User: The target is secreted Ly-6/uPAR domain-containing protein 2 from Vulpes.

Target sequence: MRLLLGLLLAAALSLEPARALSCHQCKGFGGCLHPSTCPWGSNYCVSIATRVPFSVIDMPLVTKSCYSGCPDIATLGLGPHVSIVCCQFSLCNTD

Starting nanobody, numbered sequentially: EVQLVESGGGVVQPGGSLRLSCVASRINVDMSIMAWYRQTPGNQRDWLATILHAGITNYADSVKGRFTVSRDNAKNTVYLQMNSLRPEDTALYYCRDAFTNYWGQGTLVTVSS

Folding the sequences together gives this model.
């Protein structure tokens, strides 16, 4: 029984074939797509869209990246012209 | 892992100025949302200022016109320029990237009358 528990613990420690999350990482008006492998520890693909005040460009500026968490917009003082979308599977941060 | 190191705090007279720095590691401040907060004893952290990827900034009403957030992408650093300081600005100041649930030690600002 003790030998079996030791083997199970060792197997659990060696069952870390972590496939790195891939996300789009880019900037662009209206959106962008650029597949990239994320640093280890990234749990989310994120898309941030911001409408620039007083701009003649009627498209949001979009930034996409890998991140370890998804922010709470309320704690950041962000206005209604900013949107943040988070998702947790590879290349999910389209648009 | 992400690390954020605040510095530049100190003691200053009312009406004085200080510039705080936040040096980031393992994130790109150019691609993130960076924010400054402050905390007095017994209170929750108050949001002060945010800088977005496009350089767009927003400020709490209590500091608008006196504080300016900026960044230097080459140094991966965010700054908080604090002017016209008042005794009520005495606090522990923190920077944060929007995607980190981590809070560092902060940098202390004391405005003595």
């Amino acid at each position: 029984m003790r030998l079996l528990l030791g083997l199970l613990l060792a197997a659990a420690l060696s069952l870390e074939p972590a496939r790195a999350l891939s996300c789009h990482q880019c900037k662009g008006f209206g959106g962008c797509l650029h597949p990239s492998t994320c640093p280890w520890g990234s749990n989310y693909c994120v898309s941030i869209a911001t409408r620039v005040p007083f701009s003649v460009i009627d498209m949001p500026l979009v930034t996409k990246s890998c991140y370890s968490g998804c922010p709470d917009i309320a704690t950041l003082g962000l206005g209604p012209h900013v949107s943040i979308v988070c998702c947790q599977f590879s290349l999910c941060n389209t648009d | 892992e992400v690390q954020l190191v605040e510095s530049g705090g100190g003691v200053v007279q009312p009406g004085g100025s200080l510039r705080l720095s936040c040096v980031a590691s393992r994130i790109n401040v150019d691609m993130s949302i960076m924010a400054w907060y402050r905390q007095t004893p017994g209170n929750q952290r108050d949001w002060l200022a945010t800088i977005l990827h496009a350089g767009i900034t927003n400020y709490a009403d209590s500091v608008k016109g006196r504080f300016t957030v900026s960044r230097d992408n080459a140094k991966n650093t965010v700054y908080l320029q604090m002017n016209s300081l008042r005794p009520e600005d005495t606090a522990l100041y923190y920077c944060r990237d929007a995607f980190t649930n981590y809070w560092g030690q902060g940098t202390l600002v004391t405005v003595s009358s």

Expert: All structures and outcomes here are computed, not measured in experiments.

User: Is p.Arg96Lys/p.Asp97Glu/p.Phe99Ile a good or bad idea for binding? In CDR3, Arg96 grazes target Thr75, Asp97 has no steady partner, and Phe99 packs against target Val46, Ile48, Tyr67 and Pro71.

Expert: A bad idea; predicted binding drops. No reliable pose emerges, so the cause is unclear.

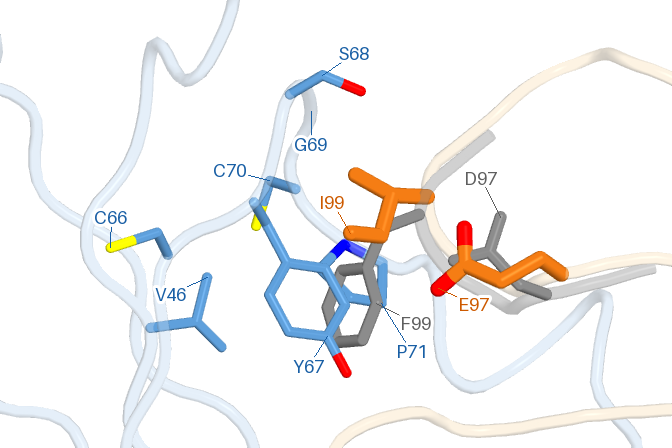
Changes p.Phe99Ile/p.Asp97Glu near target Val46, Tyr67 and Pro71, with old side chains gray, new ones orange and target residues blue. Dashes in these pictures mark polar contacts in a single prediction; some don't hold up in repeat predictions, and the text doesn't count them.

User: Would p.Met31Ser/p.Asp97Phe/p.Ala98Leu compromise the hold? CDR1's Met31 touches target Cys26 and Thr63 and makes a backbone hydrogen bond to Tyr67; Ala98 meets target Pro71 and Leu76.

Expert: Yes, the predicted hold weakens. The pose is uncertain, though serine may be too short to replace methionine's packing.

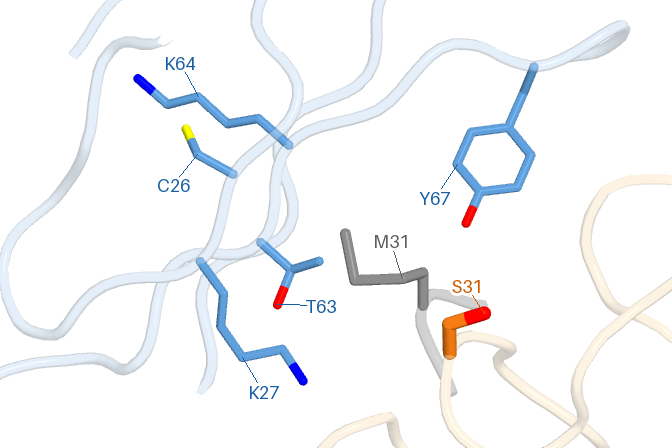
Change p.Met31Ser near target Cys26, Thr63 and Tyr67.

User: Is p.Asp30Leu/p.Ile33Val/p.Ala98Gly a stronger or weaker candidate? Asp30 forms a salt bridge with target Lys27, Ile33 touches target Ile48, and Ala98 meets target Pro71 and Leu76.

Expert: Weaker, the prediction suggests, with no dependable pose. Leucine cannot form that salt bridge, which may contribute.

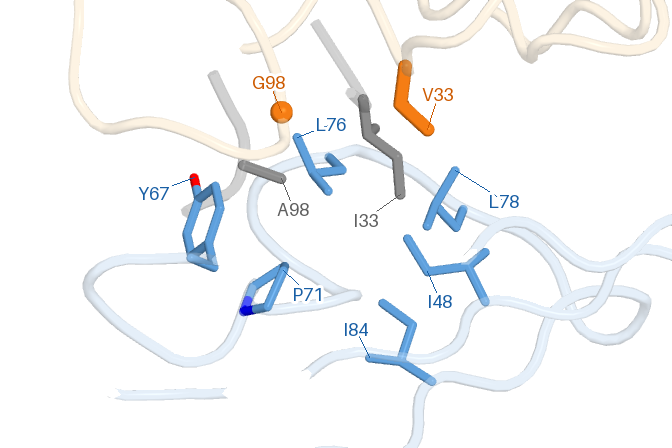
Changes p.Ile33Val/p.Ala98Gly near target Ile48, Pro71 and Leu76.

User: Judge p.Met31Tyr/p.Ala98Leu, enlarging the residues against target Cys26 and Leu76: does binding drop?

Expert: Yes, computed binding drops. Crowding is conceivable, but there is no trustworthy pose to show it.

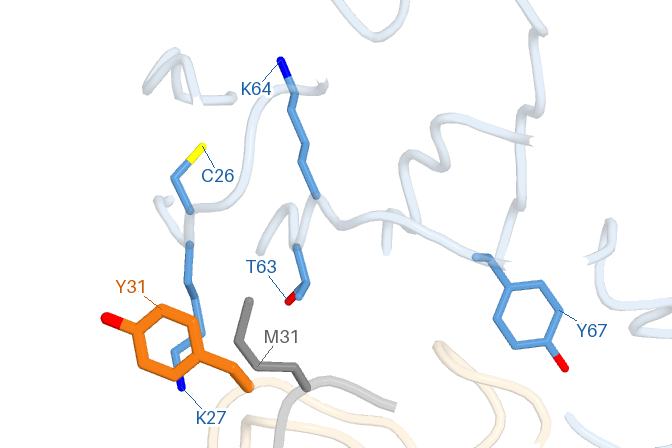
Change p.Met31Tyr near target Cys26, Lys27 and Thr63.

User: Does p.Ile33Trp/p.Arg96Lys, at the contacts with target Ile48 and Thr75, bind more tightly than the parent sequence?

Expert: No, predicted binding is far weaker. The pose is unresolved; tryptophan may be too bulky here.

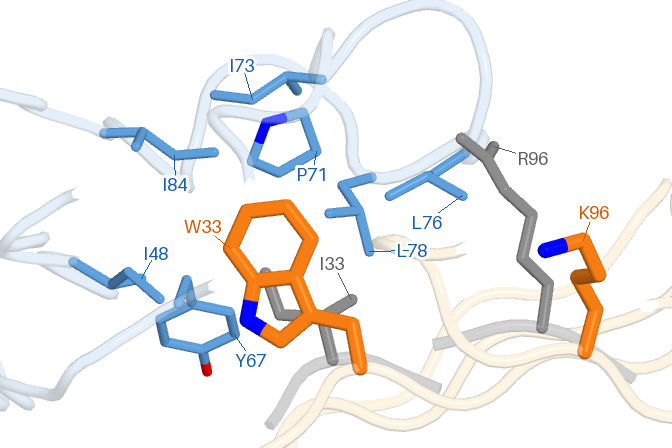
Changes p.Ile33Trp/p.Arg96Lys near target Ile48, Tyr67 and Leu76.

User: Would you call p.Met31Ile/p.His53Tyr stronger or weaker? Met31 packs on target Cys26 and Thr63; CDR2's His53 touches target Ile48, Leu61 and Thr63, hydrogen-bonding to the last.

Expert: Neither; predicted binding is comparable, and the parent sequence stays. Ile31 keeps the backbone bond to target Tyr67 but loses the packing. Tyr53 keeps its contacts except target Leu61, plausibly because it too is a polar ring. Binder Asp30 loses its salt bridge.

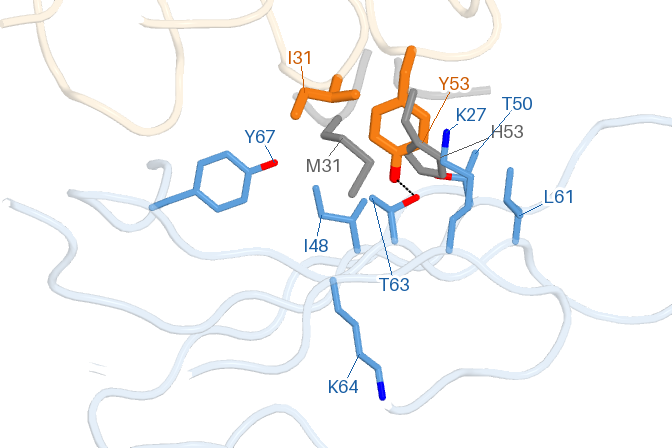
Changes p.His53Tyr/p.Met31Ile near target Lys27, Ile48 and Thr63.

User: Is p.Met31Leu/p.Ala98Arg a good idea, given their packing against target Cys26 and Leu76, respectively?

Expert: No, predicted affinity falls. No clear pose forms, but arginine's charge may suit nonpolar target Pro71 and Leu76 poorly.

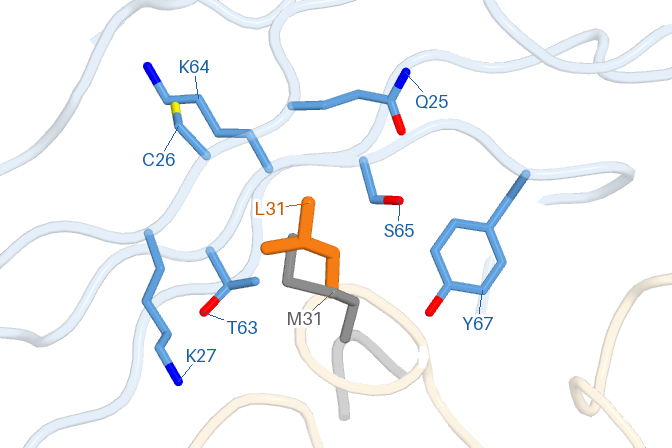
Change p.Met31Leu near target Cys26, Thr63 and Tyr67.

User: Would p.Thr50Met/p.Asn58Leu/p.Phe99Met compromise the hold? CDR2's Thr50 and Asn58 hydrogen-bond to the target backbone at Leu76 and Gly77, and Phe99 lies against target Tyr67.

Expert: Likely so, the prediction says. The pose is unreliable, but nonpolar replacements would presumably forfeit both bonds.

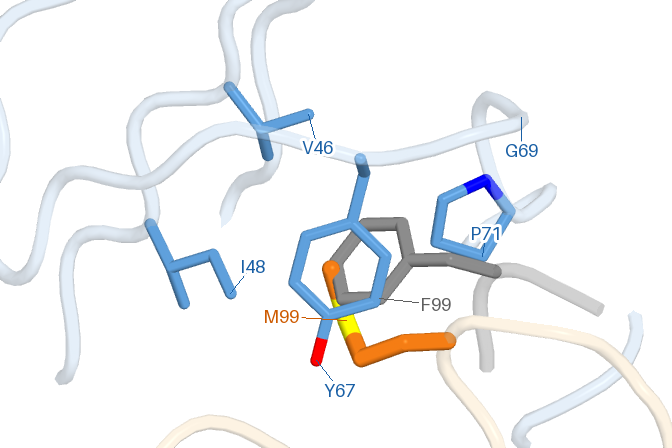
Change p.Phe99Met near target Val46, Ile48 and Tyr67.

User: Is p.Ala54Ile/p.Ala98Leu a stronger or weaker candidate? CDR2's Ala54 brushes target Leu61, while Ala98 meets target Pro71 and Leu76.

Expert: Weaker, as modelled. Without a credible pose, neither change can be singled out.

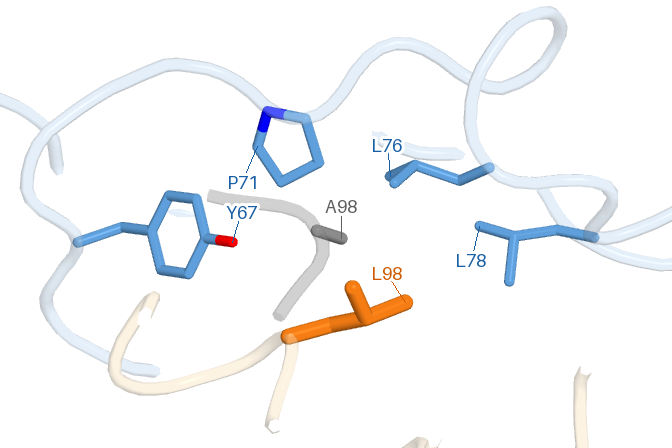
Change p.Ala98Leu near target Pro71 and Leu76.

User: Judge p.Leu52Asp/p.Phe99Ser/p.Thr100Ile: does binding drop? Leu52 packs against target Thr50, Leu78 and Val82, Phe99 covers the patch around target Tyr67, and Thr100 has no steady partner.

Expert: No, predicted binding climbs, and this becomes the parent sequence. Ser99 still touches target Tyr67 and gains hydrogen bonds with Ser68, including one between backbones. Asp52 only skims its neighbours, and Ile100 grazes target Ser68.

Elsewhere, Ile33 reaches target Leu78, Ile56 reaches target His81, and His53 bonds to target Lys27, while Met31 loses its bond to target Tyr67. The smaller residue 99 may let CDR3 settle against the target's strand, though the changes share the credit.

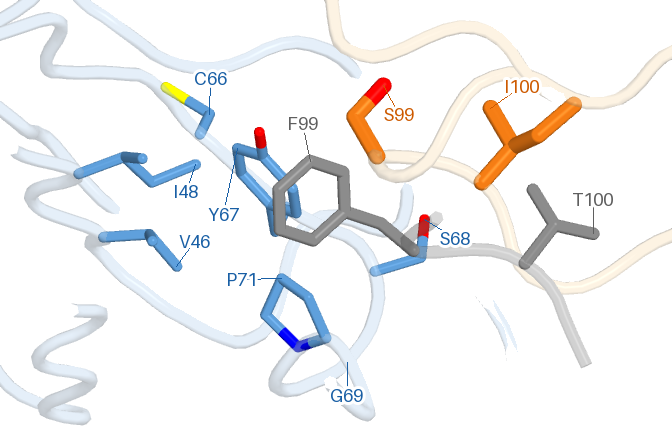
Changes p.Phe99Ser/p.Thr100Ile near target Tyr67, Ser68 and Pro71.

User: Does p.Ala98Leu/p.Asn101Ile bind more tightly than the new parent sequence? Ala98 now touches only target Leu76, and Asn101 grazes target Ser68.

Expert: Yes, it is predicted to, and both changes carry forward. Leu98 spans target Pro71 and Leu76, and Ile101 packs against target Ser68, so extra nonpolar contact may help. Asp52 and Met31 gain hydrogen bonds to target Thr50 and Thr63, respectively, although framework Tyr37 loses its bond to target Thr75. Leu98 featured in three earlier setbacks, so context seems to matter.

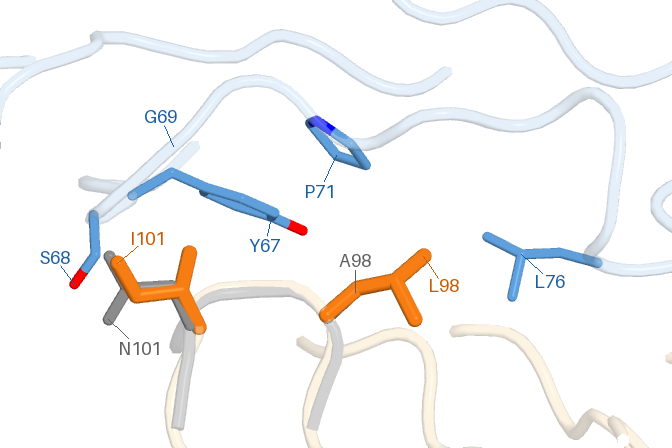
Changes p.Ala98Leu/p.Asn101Ile near target Ser68, Pro71 and Leu76.

User: Would p.Met31Tyr/p.Leu98Ala/p.Ser99Phe be stronger or weaker? Met31 touches target Cys26, Lys27 and Thr63, Leu98 spans target Pro71 and Leu76, and Ser99 bonds with target Ser68.

Expert: Far weaker in the prediction. Tyr31 packs on those same residues, and Ala98 keeps only target Leu76. Phe99 regains its broad patch, but its backbone pairs with target Gly69 instead of Ser68. Ile101's packing and Asp52's hydrogen bond vanish, suggesting that the ring displaces a better arrangement.

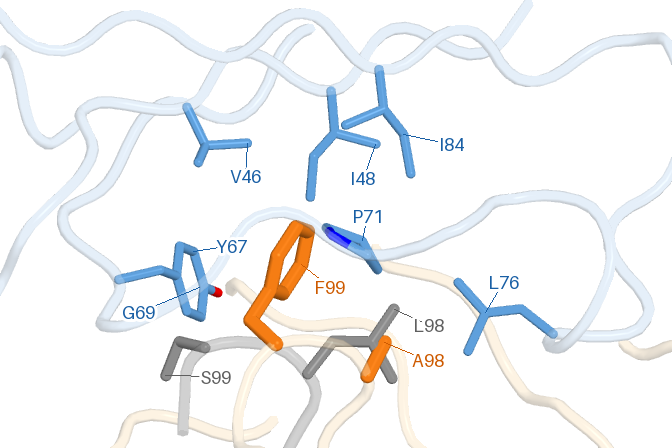
Changes p.Ser99Phe/p.Leu98Ala near target Tyr67, Gly69 and Pro71.

User: Is p.Ile33Phe/p.Leu98Lys a good or bad idea? Ile33 sits against target Ile48 and Leu78, and Leu98 against target Pro71 and Leu76.

Expert: Bad; predicted binding plunges. No pose is convincing, but a large ring at 33 and a charge at 98 both echo earlier setbacks.

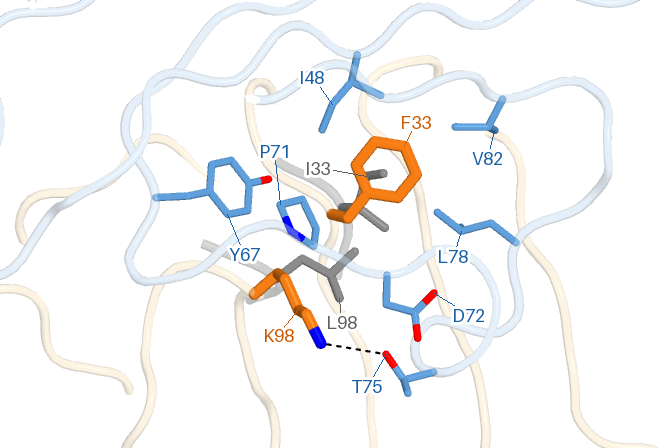
Changes p.Leu98Lys/p.Ile33Phe near target Ile48, Pro71 and Leu78.

User: Would p.Ala54Ile/p.Asn58Pro compromise the hold? Ala54 brushes target Thr50, Val52 and Leu61; Asn58 touches and hydrogen-bonds to target Gly77.

Expert: Yes, severely, according to the prediction. The pose is undetermined. Proline cannot donate a hydrogen bond and may distort the strand, while isoleucine may crowd position 54.

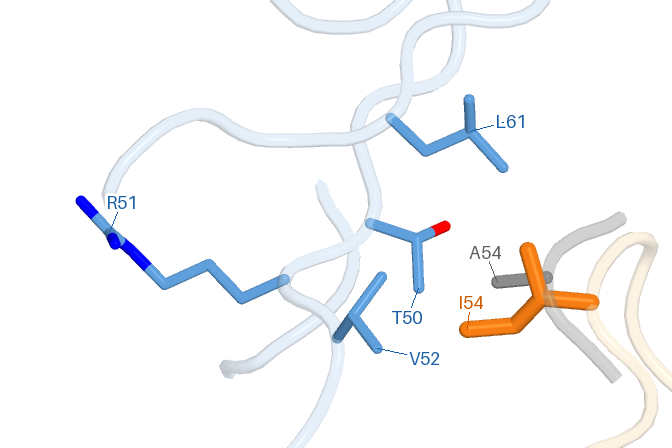
Change p.Ala54Ile near target Thr50, Val52 and Leu61.

User: Is p.Ile33Val/p.Leu98Ala a stronger or weaker candidate? Ile33 touches target Ile48 and Leu78, and Leu98 touches target Pro71 and Leu76.

Expert: Stronger, as modelled, making it the parent sequence. Val33 keeps only target Leu78 and Ala98 only target Leu76, while Tyr37 recovers its bond to the backbone of target Thr75. Smaller side chains may let the framework seat better, though neither change is tested alone.

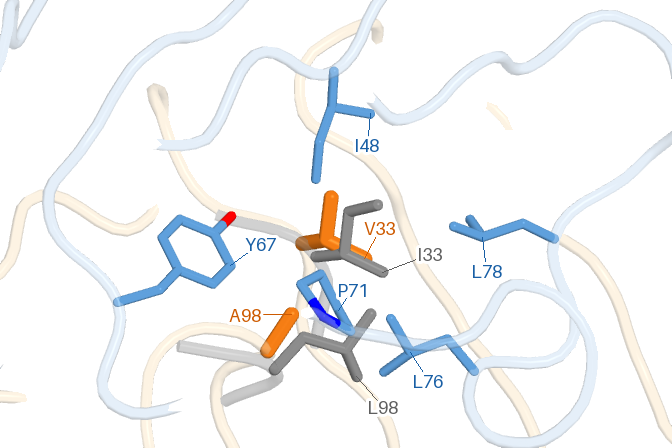
Changes p.Leu98Ala/p.Ile33Val near target Ile48, Leu76 and Leu78.

User: Judge p.Asp52Ile/p.Ser99Phe/p.Ile101Asn: does binding drop? Asp52 bonds to target Thr50, while Ser99 and Ile101 both engage target Ser68.

Expert: Yes, predicted binding drops sharply. Ile52 packs against target Thr50, Leu78 and Val82, Phe99 again pairs with target Gly69, and Asn101 has no steady contact. Asp30 and Met31 lose their backbone bonds to target Lys27 and Thr63. Broader nonpolar packing apparently cannot offset the lost contacts.

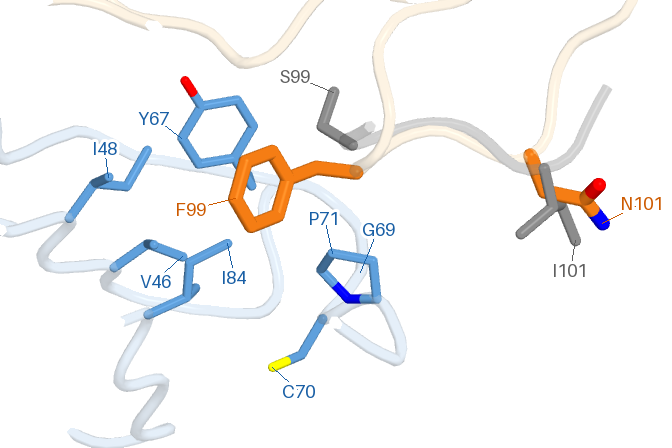
Changes p.Ser99Phe/p.Ile101Asn near target Tyr67, Gly69 and Pro71, with the old binder overlaid on the new pose.

User: Which design is best overall?

Expert: The one from trial 15, which differs from the start by p.Ile33Val/p.Leu52Asp/p.Phe99Ser/p.Thr100Ile/p.Asn101Ile. It is predicted to bind far better, with a confidently modelled interface.

Its sequence is: EVQLVESGGGVVQPGGSLRLSCVASRINVDMSVMAWYRQTPGNQRDWLATIDHAGITNYADSVKGRFTVSRDNAKNTVYLQMNSLRPEDTALYYCRDASIIYWGQGTLVTVSS

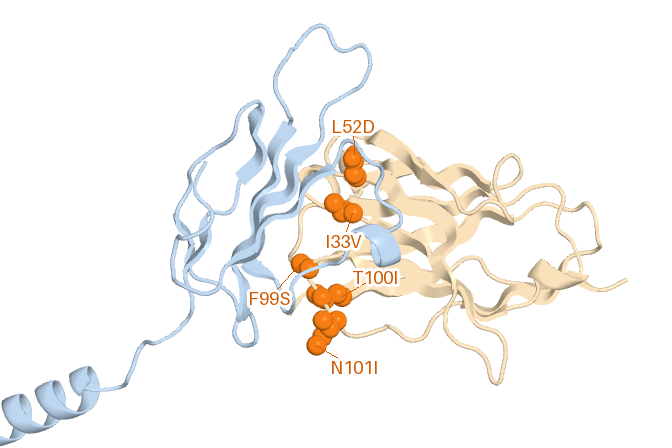
The final complex, with the target pale blue, the binder pale orange and side chains differing from the start as orange spheres.

User: What does this target want from a binder?

Expert: In CDR3, the predictions favor a small Ser99 whose backbone pairs with target Ser68, a nonpolar Ile101 beside it, and an uncharged Ala98 against target Leu76. In CDR1, they favor acidic Asp30 facing target Lys27, Met31 against target Cys26, and compact Val33 on target Leu78.

In CDR2, they favor Asp52 hydrogen-bonding to target Thr50, a polar ring at 53 against target Ile48 and Thr63, and a small Ala54. Binder Tyr37, Trp47 and Thr50 supply hydrogen bonds to the target backbone at Thr75 and Leu76.

They disfavor large rings at 33, positive charge at 98, isoleucine at 54, leucine or proline at 58, and restoring Phe99. Every trial combines changes, so each preference is an inference.